Side-chain replacements in a nanobody designed against a putative quinol monooxygenase

The target is a putative quinol monooxygenase from Acholeplasma.

Target sequence: MNKFSLFGKFTVQEGKRDSMVEILLEAASSMKNLLECEIYLVNTSKDEPNTVYVYEVWSNENAHQESLTLE

Starting nanobody (VHH), numbered sequentially along the chain: QVQLQESGGGLVQAGGSLRLSCATSTHDINSYTMAWFRQAPGKEREFVAVLIIGGLSTDYANSVKNRFTISRDNAKNTVYLQMNSLKPEDTAVYYCAAVRRVRIRLTPSEFVNWGQGTQVTVSS

Co-folded model of the target and the binder:
Amino acid sequence: MNKFSLFGKFTVQEGKRDSMVEILLEAASSMKNLLECEIYLVNTSKDEPNTVYVYEVWSNENAHQESLTLE
Amino acid sequence: QVQLQESGGGLVQAGGSLRLSCATSTHDINSYTMAWFRQAPGKEREFVAVLIIGGLSTDYANSVKNRFTISRDNAKNTVYLQMNSLKPEDTAVYYCAAVRRVRIRLTPSEFVNWGQGTQVTVSS
């Protein structure tokens, strides 16, 4: 019953946030094929124009760790 | 599997500078998150600097901010660590690390490929 969750904050070069979001959304799309990746969210806010937040929930830490070797 | 080779370490006096290089076997360094870690004697390997995929975001350990700069040369597929205003507490083996994903945690377990390390010694 212990889920493995990660919350991250990225400070992005001025003017490059949309490019970072595109990279992260492609990663999120790849994670949809993994049953163990239960949540992968990319968030931005108008009030923080150079920041991107990512929230991940995995069924367990080992599943997350194994995903690091995927192409 | 990307292969990593560090170079540029050595002995330097406090206040001095060094530039470390991490040569990679890839022809597309933009597809990797690249980081530097270091390990002082008797301590765990610790985060120093990261260059997120595409060069869009960098981050640094608080102890090295404004003194160290991570950068890359896409034509040479090489990552650098410019170390200025060196202090004796910067003495460590410096490791280059790589992973194909944007990383949320900056711990050694989050990186797949590692170099063998280069020694940096800062004398007082």

All structures and binding outcomes described here are predictions, with no affinity measurements behind them.

V99L+R100K+R103S+E110I, all in the binder's CDR3, is expected to leave binding about the same. Lys100 loses the arginine's salt bridge to target Glu71, and Ser103 gives up a hydrogen bond to target His64 and packing against Leu68. Ile110 now rests on that leucine, which Leu99, like the valine before it, only grazes. The lost contacts may be dispensable, or the new packing may offset them. The starting design remains the parent sequence.

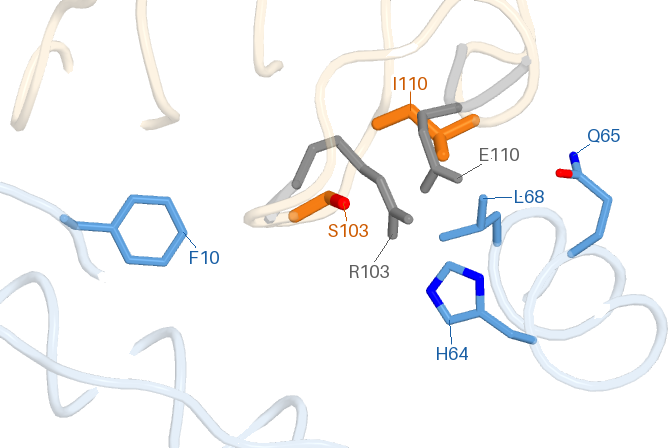
R103S and E110I, with old side chains in gray, new ones in orange, and target Phe10, His64, Gln65 and Leu68 in blue. Here and below, any dashes link polar atoms that lie close in one sampled model; some don't hold up in repeat predictions, and the text doesn't count them.

G55A+L56A+I104P+S109N is expected to hurt. In the parent sequence, the CDR2 backbone at Gly55 and Leu56 hydrogen-bonds to target Gln13, and Leu56 lies against target Lys16, Ser19 and Met20. In CDR3, Ile104 covers the target's strands and the Ser109 backbone bonds to target Gln65. The variant cannot be placed reliably. Loss of hydrophobic bulk at 56 and 104 is a plausible cause, although no replacement is isolated.

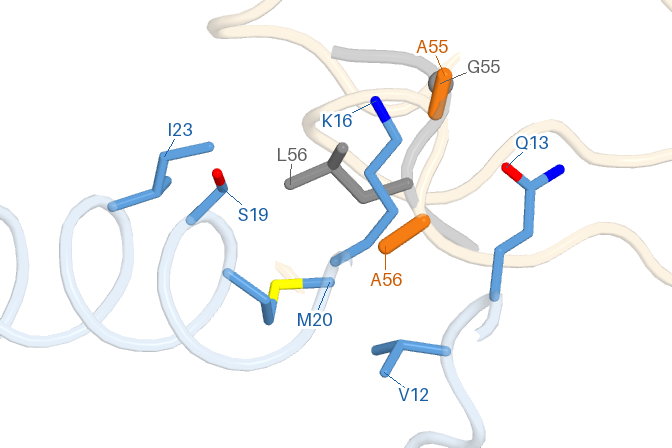
L56A and G55A beside target Gln13, Lys16, Ser19 and Met20.

The single CDR2 replacement S57L is expected to hurt binding. Binder Ser57 hydrogen-bonds to the backbone of Thr11, in a target strand. Leucine is bulkier and has no hydroxyl to make this bond, which may explain why no dependable complex emerges.

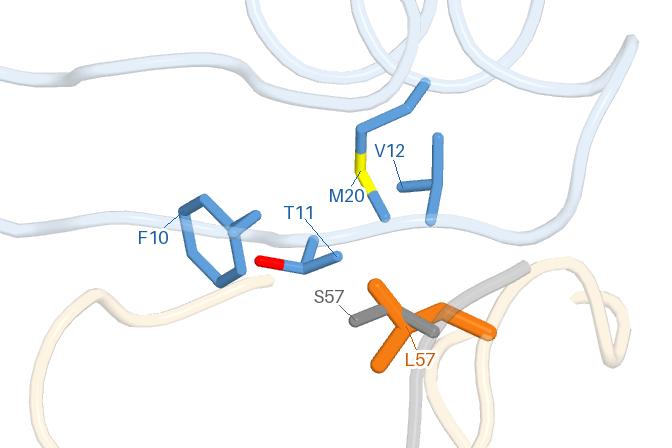
S57L near target Phe10, Thr11, Val12 and Met20.

With R105V, little change in binding is expected. Arg105 in CDR3 lies along target Phe4 and Leu6 and forms a salt bridge with Glu61, whereas valine makes no lasting contact. The arginine thus seems to add little, perhaps because pairing charges barely repays the cost of removing their water.

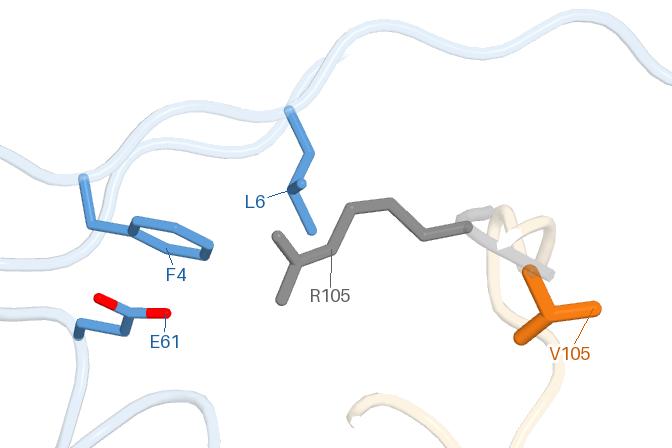
R105V with target Phe4, Leu6 and Glu61.

I52G+R103P+R105L+V112I is expected neither to help nor to hurt. Gly52 in CDR2 gives up packing against target Phe10 and Met20, and Pro103 loses target His64 and Leu68. Leu105 retains only target Leu6, while Ile112 covers target Leu68 and Thr69 as valine did. The bond from binder Ser57 to target Thr11 also disappears, suggesting that bulk, and not just a lost bond, accounts for the S57L result.

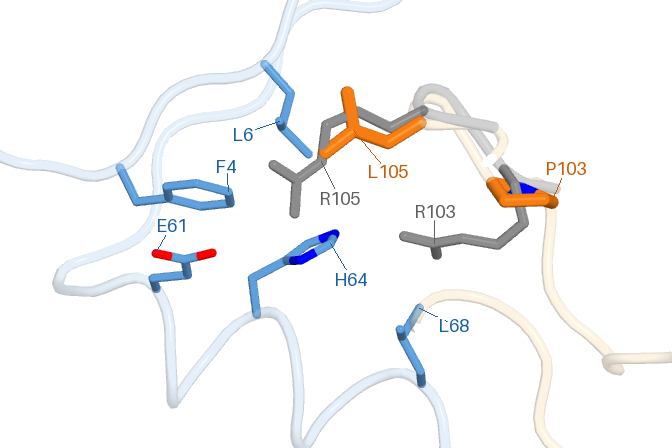
R105L and R103P among target Phe4, Leu6, Glu61, His64 and Leu68.

For V102Y, predicted binding is essentially unchanged. Val102 in CDR3 sits against target Phe10 and Leu24. Tyrosine keeps these partners, reaches target Tyr40 and Val54, and hydrogen-bonds to Tyr40 and Glu56. However, binder Ile52 leaves target Met20 and binder Arg103 loses its bond to target His64, so gains and losses may cancel.

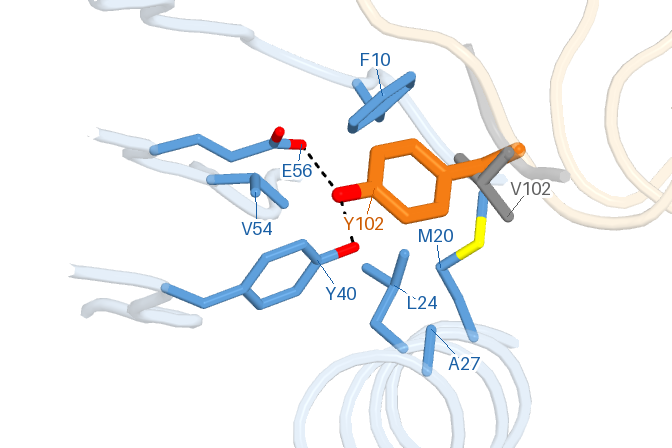
V102Y with target Phe10, Leu24, Tyr40, Val54 and Glu56.

Together, G55A+S57T+T58P+V99P are expected to hurt. Binder Gly55 and Ser57 originally bond to target Gln13 and Thr11, while binder Thr58 and Val99 only brush the target. The variant has no reliable binding position to inspect. The prolines may distort their loops, or the added methyl groups may crowd CDR2.

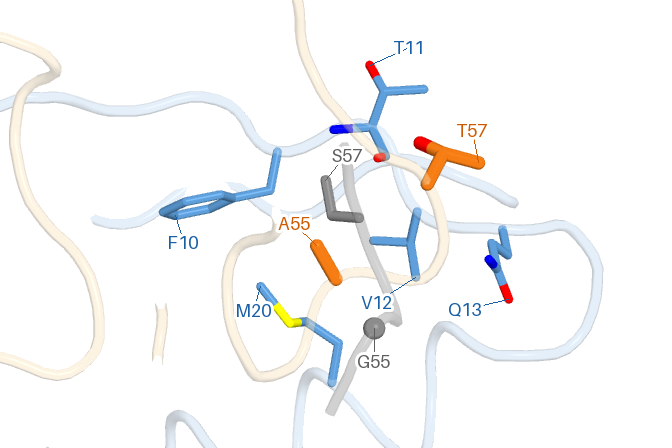
S57T and G55A, laid onto the pose of the parent sequence, near target Thr11, Val12 and Gln13.

I104H is expected to make little difference. Binder Ile104 contacts target Leu6, Gly8, Phe10, Val54 and Glu56, all in strands. Histidine keeps Leu6, Gly8 and Phe10, and binder Arg101 gains packing against target Leu68. A flat ring apparently also fits over Gly8, where the target has no side chain in the way.

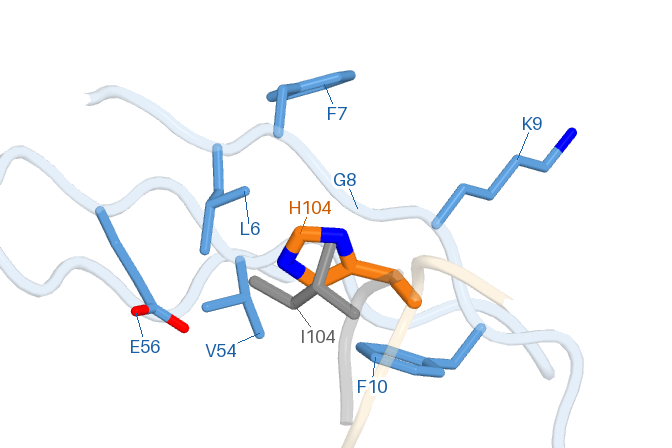
I104H over target Leu6, Gly8, Phe10, Val54 and Glu56.

The combination I52K+I53A+T58S+I104L is expected to hurt. It puts a charge where binder Ile52 met target Phe10 and Met20, shortens the lightly engaged residues 53 and 58, and shifts the branching of residue 104 over the target's strands. With the variant's placement uncertain, these effects cannot be separated.

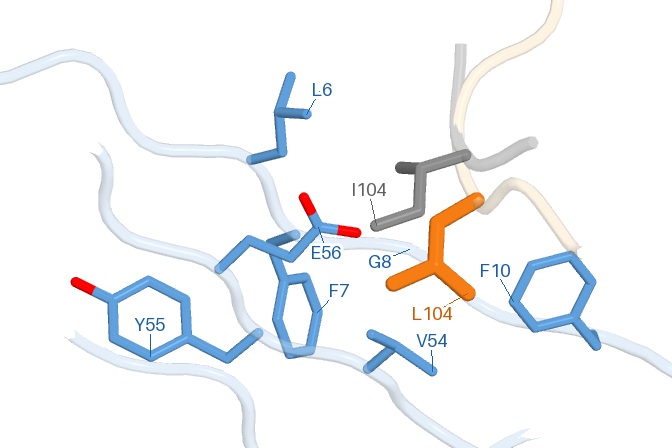
I104L, superimposed on the pose of the parent sequence, with target Leu6, Gly8, Phe10 and Val54.

I53T, in CDR2, is expected to help. Isoleucine only skims Ile23 in a target helix, and threonine skims both Ile23 and Met20. Elsewhere, binder Arg101 gains packing against target Leu70. These small differences do not clearly explain the gain. This variant becomes the parent sequence.

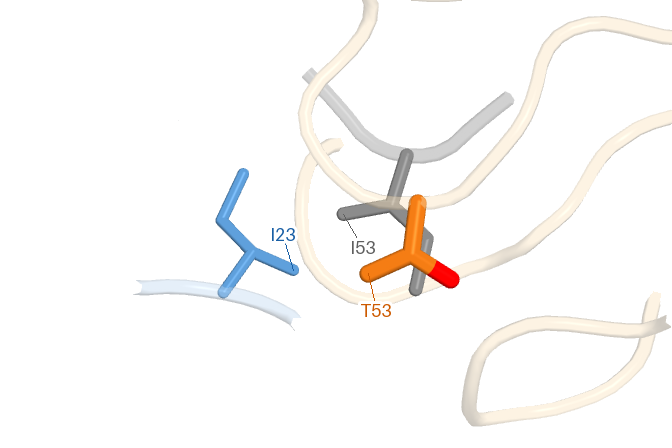
I53T next to target Ile23.

On this background, I52R is expected to hurt greatly. Binder Ile52 rests on target Phe10, and with arginine no trustworthy complex is found. A long, charged side chain may be hard to accommodate there with the surrounding loops as they stand.

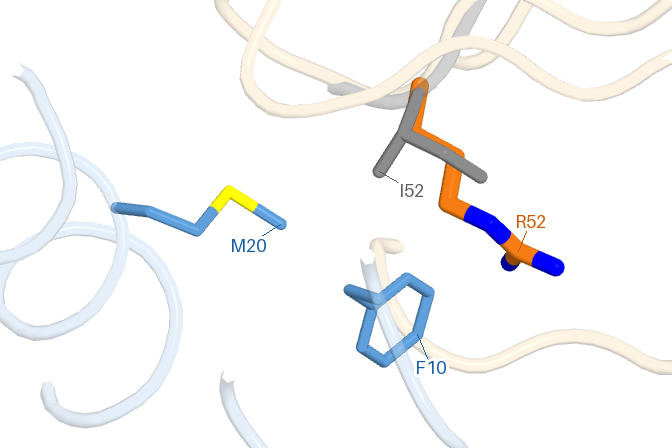
I52R, laid onto the pose of the parent sequence, near target Phe10 and Met20.

I52V+G55H+R100N+R103Y is expected to hurt binding. Binder residue 52 shifts from target Phe10 to Met20, and residue 103 from target Leu68 to Phe10. His55 loses the backbone bond to target Gln13, and Asn100 makes a hydrogen bond to target Glu71 in place of the salt bridge. Every variant replacing Gly55 fares worse, which hints that the loop needs glycine's flexibility, but each carries other replacements too.

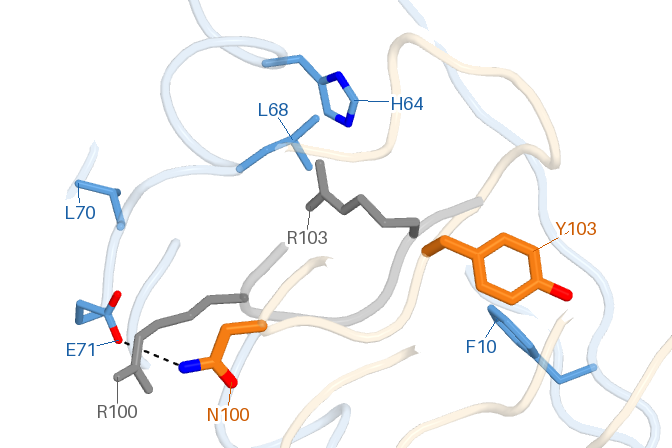
R103Y and R100N with target Phe10, His64, Leu68 and Glu71.

I52G+T58I+R103P+R105L is expected to hurt severely. It removes the binder side chains that met target Phe10 (Ile52), Leu68 (Arg103), and Phe4, Leu6 and Glu61 (Arg105), and its own contacts cannot be assigned with confidence. The same replacements at 52, 103 and 105 were tolerated earlier, so the difference presumably involves Ile58, Thr53 or the absence of V112I.

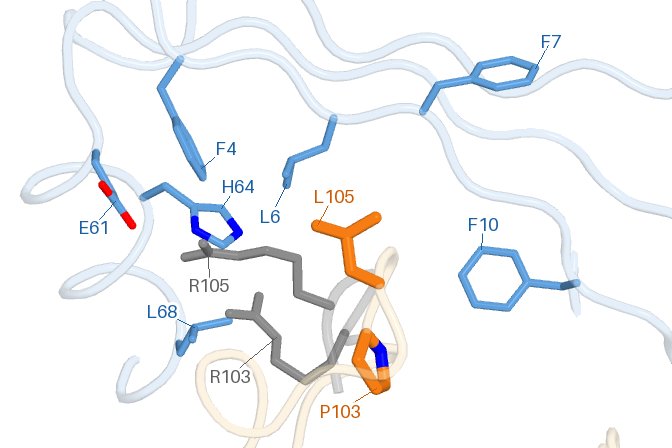
R105L and R103P near target Phe4, Leu6, Phe10, Glu61 and Leu68.

I52R+T53I+R103P+R105L is expected to help greatly. Arg52 keeps the packing against target Phe10, an aromatic ring of the kind that can interact favorably with arginine, and the restored Ile53 now settles on target Ile23. Pro103 lets go of target Leu68, and Leu105 keeps only target Leu6. Elsewhere, binder Val102 gains target Met20 and binder Glu110 bonds to target His64, while binder Arg101 leaves target Leu70. Since I52R alone was strongly unfavorable, the benefit appears to depend on the combination. Proline may reshape CDR3, and removing its arginines at 103 and 105 may make a new charge at 52 easier to accept. This variant becomes the parent sequence.

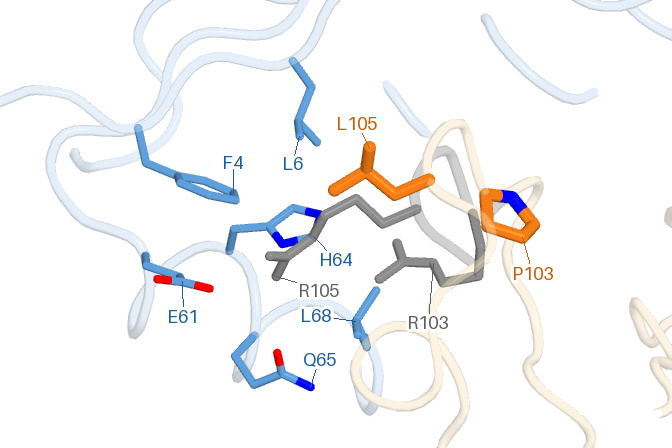
R105L and R103P beside target Leu6, Glu61, His64, Gln65 and Leu68.

The replacement V102L is expected to hurt. Leucine keeps the valine's contacts with target Phe10, Met20 and Leu24 and adds Ile23, while binder Ser57 and Arg101 gain packing against target Val12 and Leu68, respectively. The contacts do not explain the decline. Tyrosine was tolerated here in the starting design, so shape or background may matter more than size.

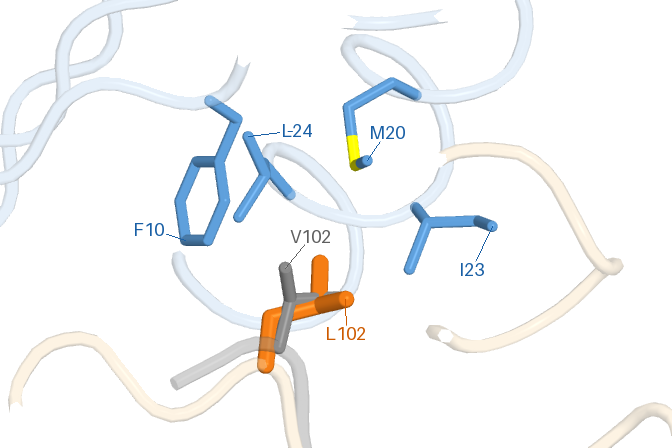
V102L among target Phe10, Met20, Ile23 and Leu24.

N30S, in CDR1, is expected to be neutral. Neither asparagine nor serine holds a persistent contact with the target, consistent with a position outside the interface.

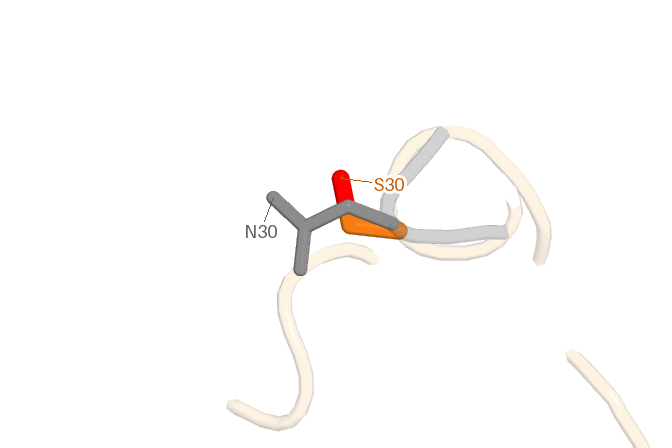
N30S, with no target residue close enough to be drawn.

V102R is expected to hurt substantially. Valine's packing against target Phe10, Met20 and Leu24 gives way to a glancing contact with Leu24. This nonpolar patch probably cannot compensate for burying a charge.

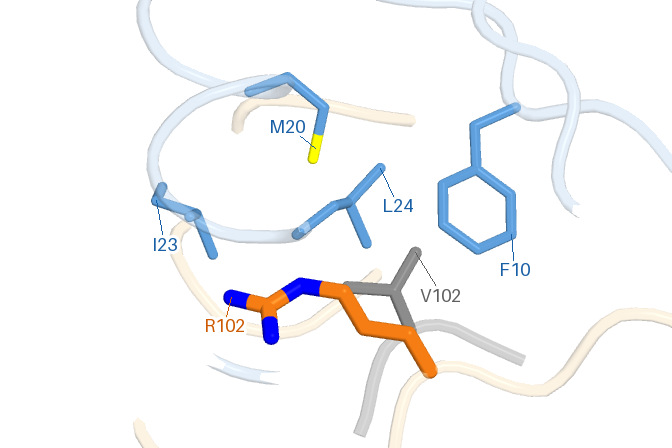
V102R with target Phe10, Met20, Ile23 and Leu24.

R101W, in CDR3, is expected to hurt markedly. Tryptophan keeps the hydrogen bond to the backbone of target Ser67, adds one to that of Leu68, and lies against target Ala27, Met31, Leu68 and Leu70. Nothing in these added contacts accounts for the loss, though a flexible, charged side chain may suit this site better than a rigid ring.

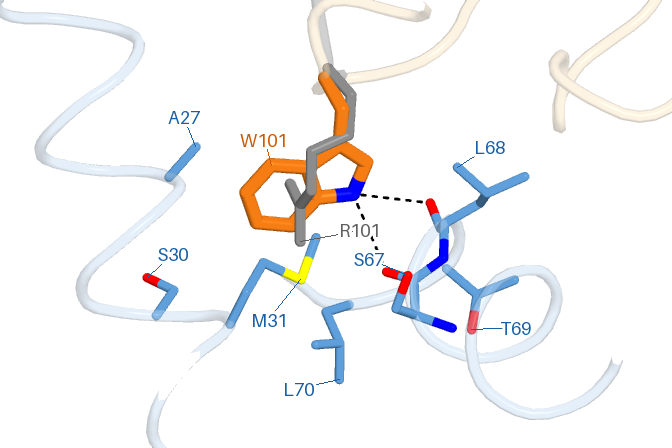
R101W near target Ala27, Met31, Ser67, Leu68 and Leu70.

The best design overall carries I52R+R103P+R105L relative to the start, with position 53 back at isoleucine. It is predicted to bind far better than the starting nanobody, and its modelled interface is moderately confident.

Final sequence: QVQLQESGGGLVQAGGSLRLSCATSTHDINSYTMAWFRQAPGKEREFVAVLRIGGLSTDYANSVKNRFTISRDNAKNTVYLQMNSLKPEDTAVYYCAAVRRVPILLTPSEFVNWGQGTQVTVSS

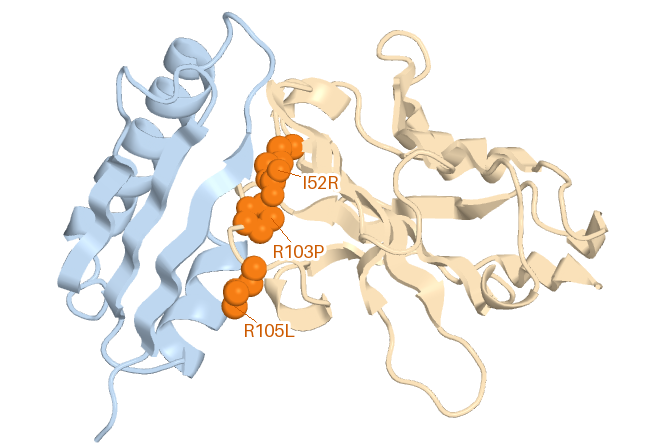
The whole final complex, with the target in pale blue, the binder in pale orange, and side chains that differ from the start as orange spheres.

The predictions favor a binder that covers the target's nonpolar strand and helix surfaces: Val102 on target Phe10, Met20 and Leu24, Ile104 over target Leu6, Gly8 and Val54, Ile53 on target Ile23, and Val112 on target Leu68 and Thr69. Around these, they favor hydrogen bonds from the Leu56 backbone to target Gln13, from a small Ser57 to target Thr11, and from Arg101 to target Ser67. Binder Arg52 is favored in the company of Ile53, Pro103 and Leu105, but not as a lone replacement beside Thr53. In the starting background, histidine is tolerated at 104 and the salt bridge from 105 is dispensable. The predictions argue against leucine at 57, leucine or especially arginine at 102, tryptophan at 101 and, less certainly, any replacement of Gly55. Additional contacts alone do not signal better predicted binding.